Student: The target is a DUF4142 domain-containing protein from Pedobacter: MSLQSIRIYVLMVAVLTATACKFQQNSPEEYFDQAALNTNDISRFGTYYFEGYQKYLKSTSGSGKVTSCEEYLKNSISRAENNLEKVKQLKQTTETRQMLEASIALHSYVLTSYKSEHLEIAKMIDMHEPEAQINQALTSLDNKPYNAFIDKYNKLWKLASKYAKDNKIEVEEMPF

The starting minibinder is: RYIVAVSVNDDGVTLKVYDEDGYEIFDGEKPLSDDDDDVYVFTLPVNDDDDGDYERILIVTVDDDGDIKVEYEDVPV

In silico complex, binder last:
């Protein structure tokens, strides 16, 4: 093997490794999508969460695949768990660290509540417990737990809005 | 209500649309035009017409400063 062949091989290996590193780099759009846009999935908390379930029931006239509040919530938990895992797998950089940490904190908080207070209320709904007892549990959820949720949600979206501006990502809410 | 995210880069214009439950219902990309045309049109899988007489399009306009404007329109099929 000549010295010239060894030099060509080394250059080709260097090009391949640099290309591989570039292909594994997460794009700004992927960071924003996974850390911020995916939180639309967990934007309803407390009473607003269960209003989403009631809307689902109305839109399917009760004949949808999901027939209980508990099953509806377990699907929400599964989606939020998958989305949290995506955020945890993103490489943290100086530009993204605060946004990713805020996203993880929000997902983790919501998941903890979905698996505890929300799950308890979902079971009460499915058992047809008295409306007064369900409303009392919702009122408790809409107090301190909701305030903690909305503080984390707003913190994430403040960071995410700056990240979107810095990376030329336009985000709009459409009325349709 | 839906969330629309648009980005413009050297490879093209990317559009993602999320429904009110947070599901991604559209993910599309168009290459940058080599004409002077700064308008990109995407057909969405969502409309309010039960009879299917129209389709909803999303119109993305990118000005000379790189600012992005997004509009929608229901057009007859």
């Amino acid at each position: 093997m000549s010295l010239q062949s060894i030099r060509i091989y080394v250059l080709m290996v260097a090009v391949l490794t640099a290309t591989a590193c570039k292909f594994q780099q997460n794009s700004p759009e992927e960071y924003f999508d996974q850390a911020a846009l995916n939180t639309n999935d967990i934007s309803r908390f407390g009473t607003y969460y269960f209003e989403g379930y009631q809307k689902y029931l109305k839109s399917t006239s009760g004949s949808g695949k999901v027939t209980s509040c508990e099953e509806y919530l377990k699907n929400s938990i599964s989606r939020a768990e998958n989305n949290l895992e995506k955020v945890k797998q993103l490489k943290q950089t100086t530009e993204t660290r605060q946004m990713l940490e805020a996203s993880i904190a929000l997902h983790s908080y919501v998941l903890t509540s979905y698996k505890s207070e929300h799950l308890e209320i979902a079971k009460m709904i499915d058992m047809h417990e008295p409306e007064a007892q369900i409303n009392q549990a919702l009122t408790s959820l809409d107090n301190k737990p909701y305030n903690a949720f909305i503080d984390k949600y707003n913190k994430l979206w403040k960071l995410a809005s700056k990240y979107a501006k810095d990376n030329k990502i336009e985000v709009e809410e459409m009325p349709f | 209500r839906y969330i629309v995210a648009v980005s413009v880069n050297d490879d093209g214009v990317t559009l993602k649309v999320y429904d009110e439950d947070g599901y991604e219902i559209f993910d599309g990309e168009k290459p940058l035009s080599d004409d002077d045309d700064d308008v990109y049109v995407f057909t969405l899988p969502v409309n309010d017409d039960d009879d299917g007489d129209y389709e909803r399009i999303l119109i993305v306009t990118v000005d000379d400063d790189g600012d992005i404007k997004v509009e929608y329109e229901d057009v007859p099929v």

Tutor: All structures and binding changes here are computed, and none is confirmed by measurement.

Student: Would the binder mutations R1→Y/S7→A/Y18→R be a gain or a loss?

Tutor: Neither, by prediction. Both sequences lack a reliable pose, so contacts explain nothing. The starting design remains the parent sequence.

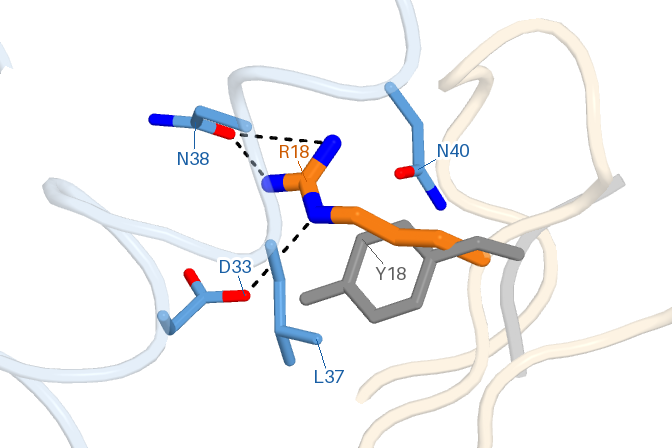
Y18→R with target D33, L37, N38 and N40; old side chains are gray, new ones orange and target residues blue. The close-ups each come from a single predicted structure, whose polar contacts are dashed; the text goes by what most predictions agree on, which may be fewer bonds.

Student: How does L58→F/V70→I alter recognition of the target?

Tutor: Predicted recognition improves, and a definite pose emerges. Binder F58 rests against target F176, and binder I70 against target E170, E172 and M174. Larger hydrophobic side chains may cover this stretch better, though their contributions are inseparable. This becomes the parent sequence.

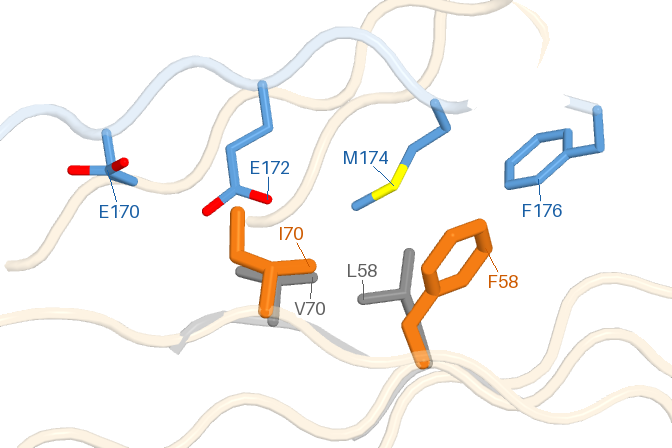
L58→F/V70→I with target E170, E172, M174 and F176.

Student: Does G22→N/R56→A compromise binding?

Tutor: Yes, severely in the prediction, leaving no dependable pose. In the parent, binder G22 grazes target N40 and D41, while binder R56 lies against target F176. Alanine lacks arginine's reach, but either mutation could be responsible.

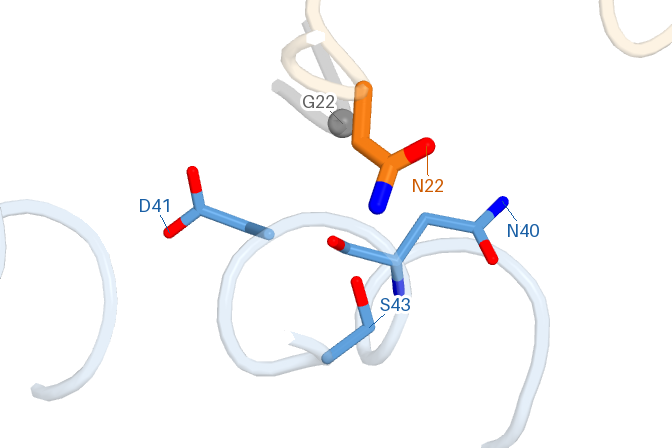
G22→N, overlaid on the parent's pose, with target N40, D41 and S43.

Student: Would R1→Y/A5→S/G22→N help or hurt?

Tutor: Neither, as modelled. Binder Y1 trades a salt bridge to target E173 for contact along E173, M174 and P175. Binder S5 only brushes target L37, where alanine packed, while binder N22 hydrogen-bonds to target N40. We keep the parent, but N22's tolerance here casts suspicion on R56→A.

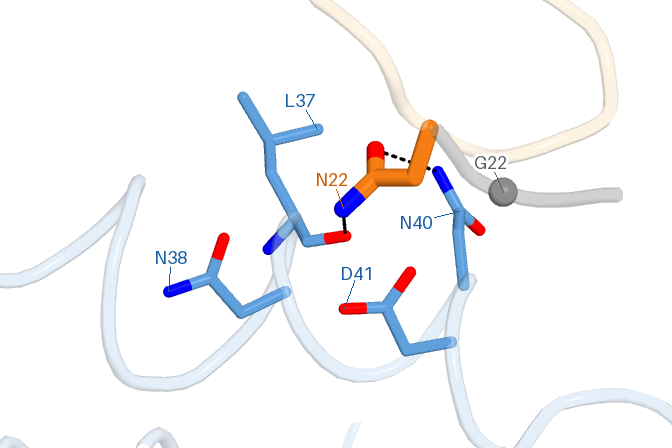
G22→N with target L37, N38, N40 and D41.

Student: What does A5→S/Y18→F/G22→N do to recognition?

Tutor: Predicted recognition is about unchanged, so the parent stays. Binder F18 meets target L37 as tyrosine did, suggesting the hydroxyl is dispensable. Binder N22 hydrogen-bonds to target N40, D41 and the L37 backbone, but binder Y23 loses target R79, perhaps offsetting that.

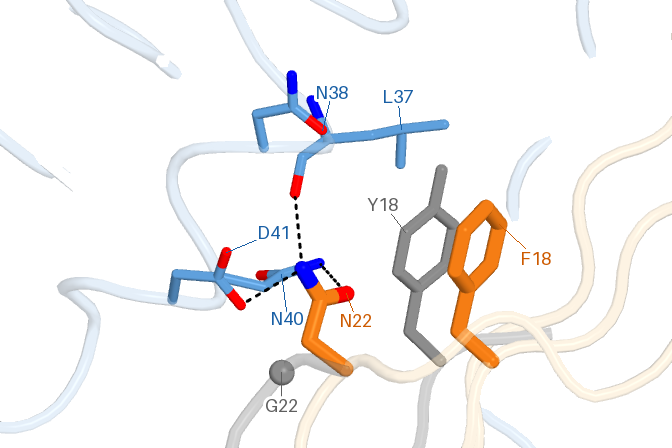
Y18→F/G22→N with target L37, N38, N40 and D41.

Student: Does A5→S/V8→D/Y18→R weaken binding?

Tutor: Yes, it is predicted to, and the pose becomes uncertain. The parent's A5 and Y18 both contact target L37, and its V8 skims target E29 and K168. All three become more polar, but the contacts identify no culprit.

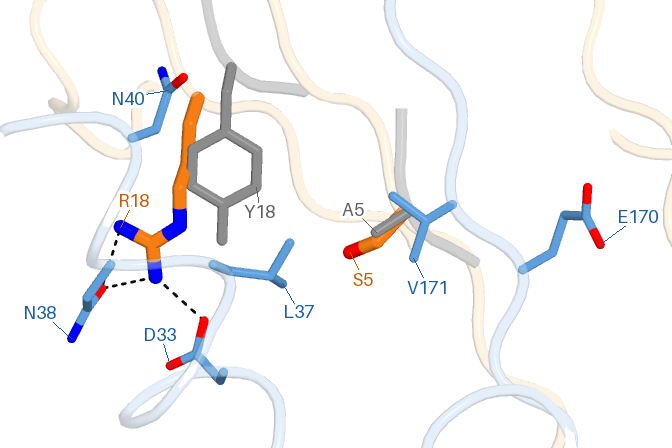
A5→S/Y18→R with target D33, L37, N38, N40, E170 and V171.

Student: Is D11→E/Y23→H/F58→Y a gain or a loss?

Tutor: A predicted loss, without a trustworthy pose. Binder D11 has no stable contact, whereas binder Y23 hydrogen-bonds to target R79 and binder F58 touches target F176. A shorter histidine or an added hydroxyl might disturb those pairings.

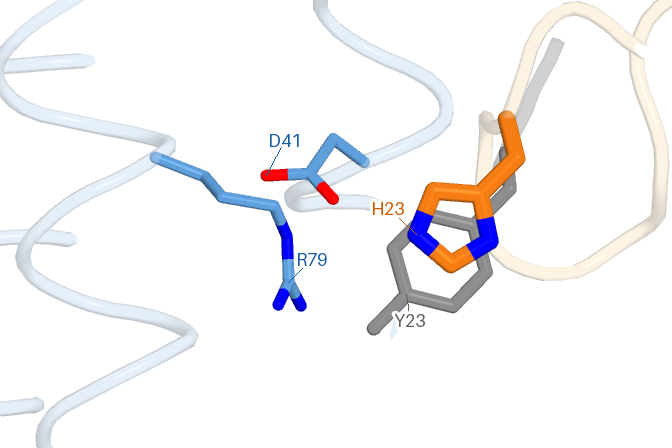
Y23→H with target D41 and R79.

Student: How does E20→N/D21→S affect recognition?

Tutor: Modelled recognition worsens, and no pose is convincing. The parent's E20 and D21 form salt bridges with target K55 and R44, respectively. Removing both negative charges plausibly costs that attraction.

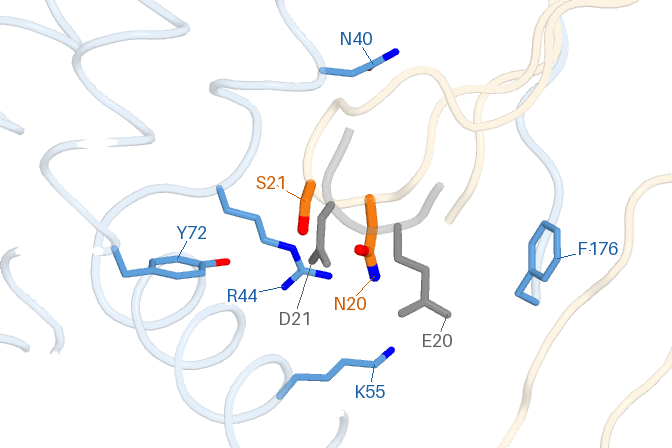
E20→N/D21→S with target N40, R44, K55, Y72 and F176.

Student: Does A5→S/Y18→R/G22→N compromise binding?

Tutor: No, it is a large predicted improvement and becomes the parent sequence. Binder R18 keeps tyrosine's contact with target L37, adding a salt bridge to D33 and hydrogen bonds to N38 and the L37 backbone. Binder N22 hydrogen-bonds to that backbone and target D41. The otherwise identical F18 variant was neutral, so arginine makes the difference here, probably by combining a nonpolar stem with a charged tip. Its earlier appearances without N22 brought no gain, so context matters.

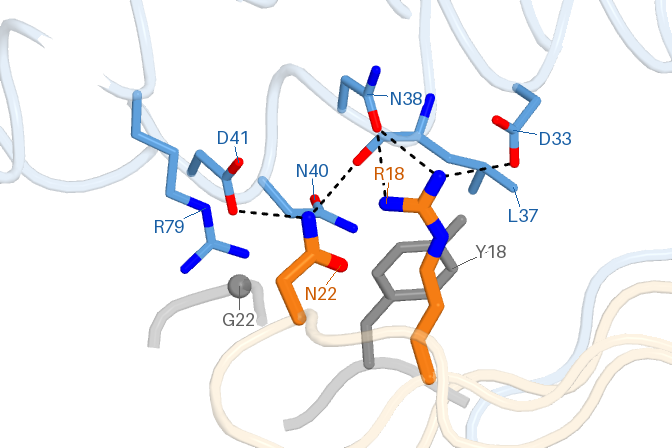
Y18→R/G22→N with target D33, L37, N38, N40, D41 and R79.

Student: Would R1→W/I3→Y/V6→R be a gain or a loss?

Tutor: A large predicted loss, with no credible pose. The parent's R1 and I3 lie against target E173, and its V6 pairs backbone to backbone with target E170. Bulkier side chains may disrupt this strand pairing.

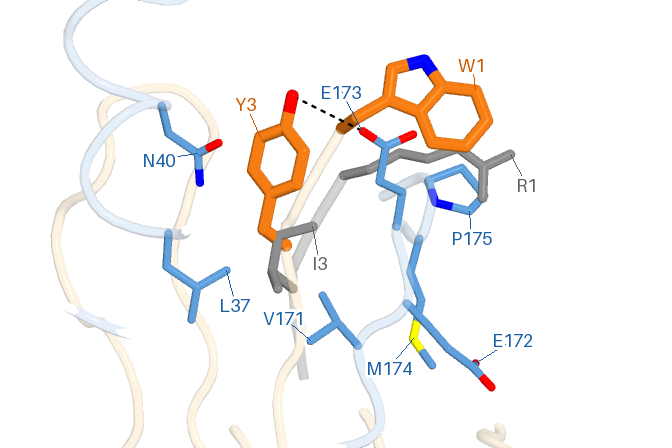
R1→W/I3→Y with target L37, N40 and V171 through P175.

Student: How does N22→E/R56→N/I70→L change recognition?

Tutor: Predicted recognition worsens sharply, and the pose is unresolved. Binder position 22 puts a negative charge where asparagine bonded to target D41. Binder R56, which covered target F176, is shortened, and binder I70, beside target M174, is reshaped. Any of these could contribute.

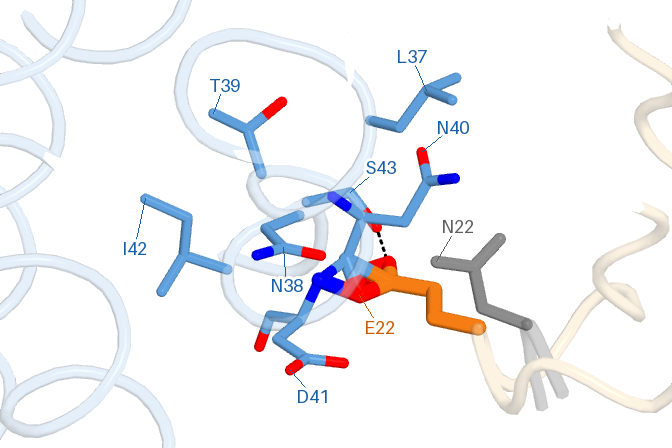
N22→E with target L37 through S43.

Student: Does R1→E/S7→A/D51→N impair binding?

Tutor: No, it roughly matches the parent in the prediction, and is not kept. Binder E1 replaces packing against target E173 and P175 with a like charge near E173. Binder A7 touches target E29 as serine did, and position 51 has no lasting contact either way. A new hydrogen bond from binder T14 to target E29 may compensate.

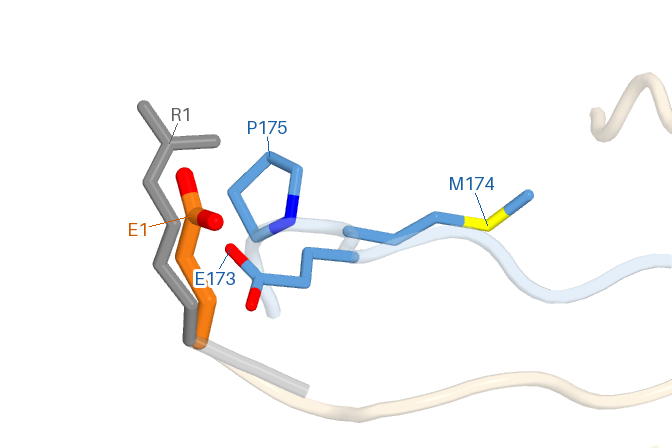
R1→E with target E173, M174 and P175.

Student: Would R1→Y/S7→A/V8→D be a gain or a loss?

Tutor: A predicted gain, giving a new parent sequence. Binder Y1 adds target M174 to arginine's contacts. Binder D8 keeps valine's backbone bond to target K168 and now also nestles against that lysine, whose charge may suit it. Binder A7 stays against target E29, which gains hydrogen bonds from binder N9 and T14. Each mutation also appears in variants that gain nothing, so none earns sole credit.

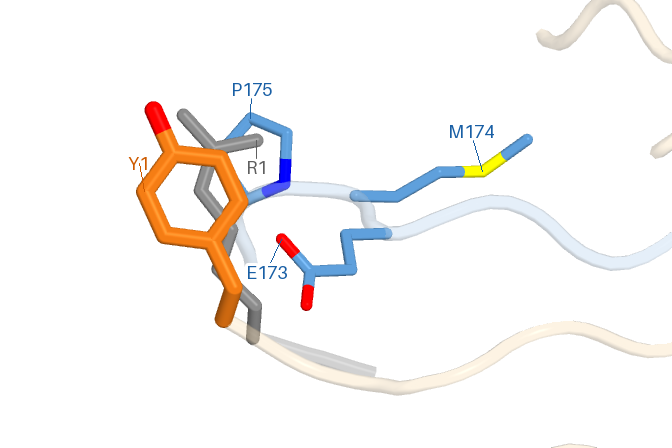
R1→Y with target E173, M174 and P175.

Student: What does A7→V/E20→D do to recognition?

Tutor: It worsens in the model. Binder V7 reaches target I169 as well as E29, but binder N9 and T14 lose their hydrogen bonds to E29, perhaps through crowding. Binder E20 has no steady contact in this parent, and D20 merely grazes target K55.

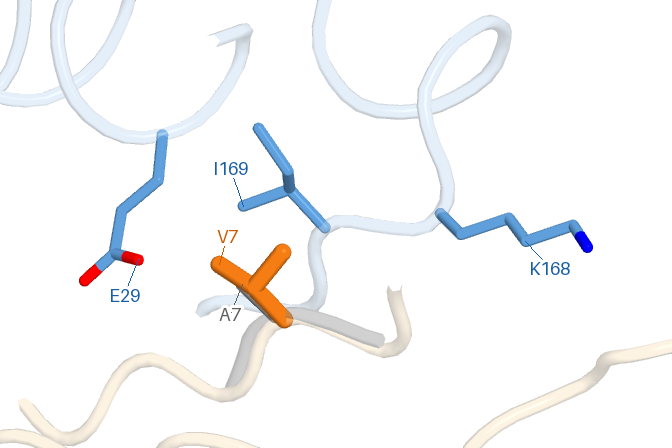
A7→V with target E29, K168 and I169.

Student: Does D21→H/N22→E compromise binding?

Tutor: Yes, heavily by prediction. Binder H21 loses aspartate's faint contacts with target D41 and R79. Binder E22 hydrogen-bonds to target S43 and the D41 backbone, but sits near D41's negative charge, and both it and binder R18 lose the target's L37 backbone. Repulsion is a plausible cause, fitting both E22 variants.

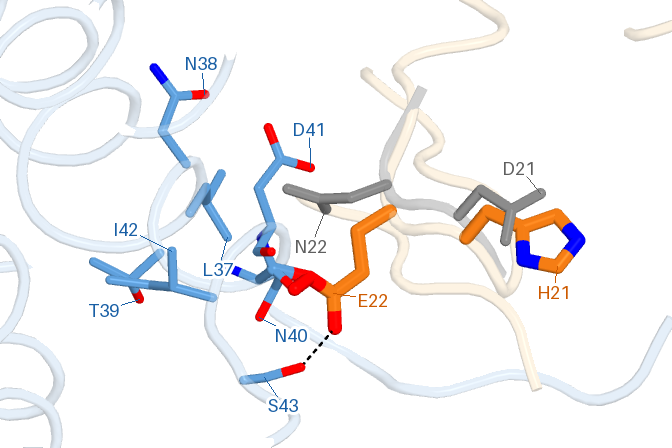
D21→H/N22→E with target L37 through S43.

Student: Which design is best overall?

Tutor: The one carrying R1→Y/A5→S/S7→A/V8→D/Y18→R/G22→N/L58→F/V70→I, predicted to bind far better than the start: YYIVSVADNDDGVTLKVRDEDNYEIFDGEKPLSDDDDDVYVFTLPVNDDDDGDYERIFIVTVDDDGDIKIEYEDVPV

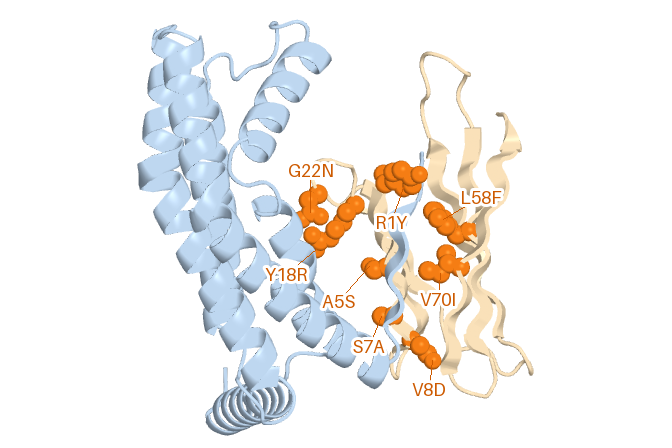
The final complex, with the target pale blue, the binder pale orange and side chains differing from the start as orange spheres.

Student: What does this target want from a binder?

Tutor: The predictions favor a strand whose backbone, at binder positions 2, 4, 6 and 8, pairs with target M174, E172, E170 and K168. Around target M174 and F176, they favor hydrophobic cover, including binder F58 and I70, plus the long R56.

Against the target's helices, they favor binder R18 at L37 and N38, neutral N22 at N40 and D41, and Y23 at R79. Near target E29, they favor a small residue at binder position 7, with N9, T14 and K16 as polar partners.

Judging from combined mutations, they disfavor glutamate at binder position 22, shortening R56, removing both acids at 20 and 21, and crowding the pairing strand.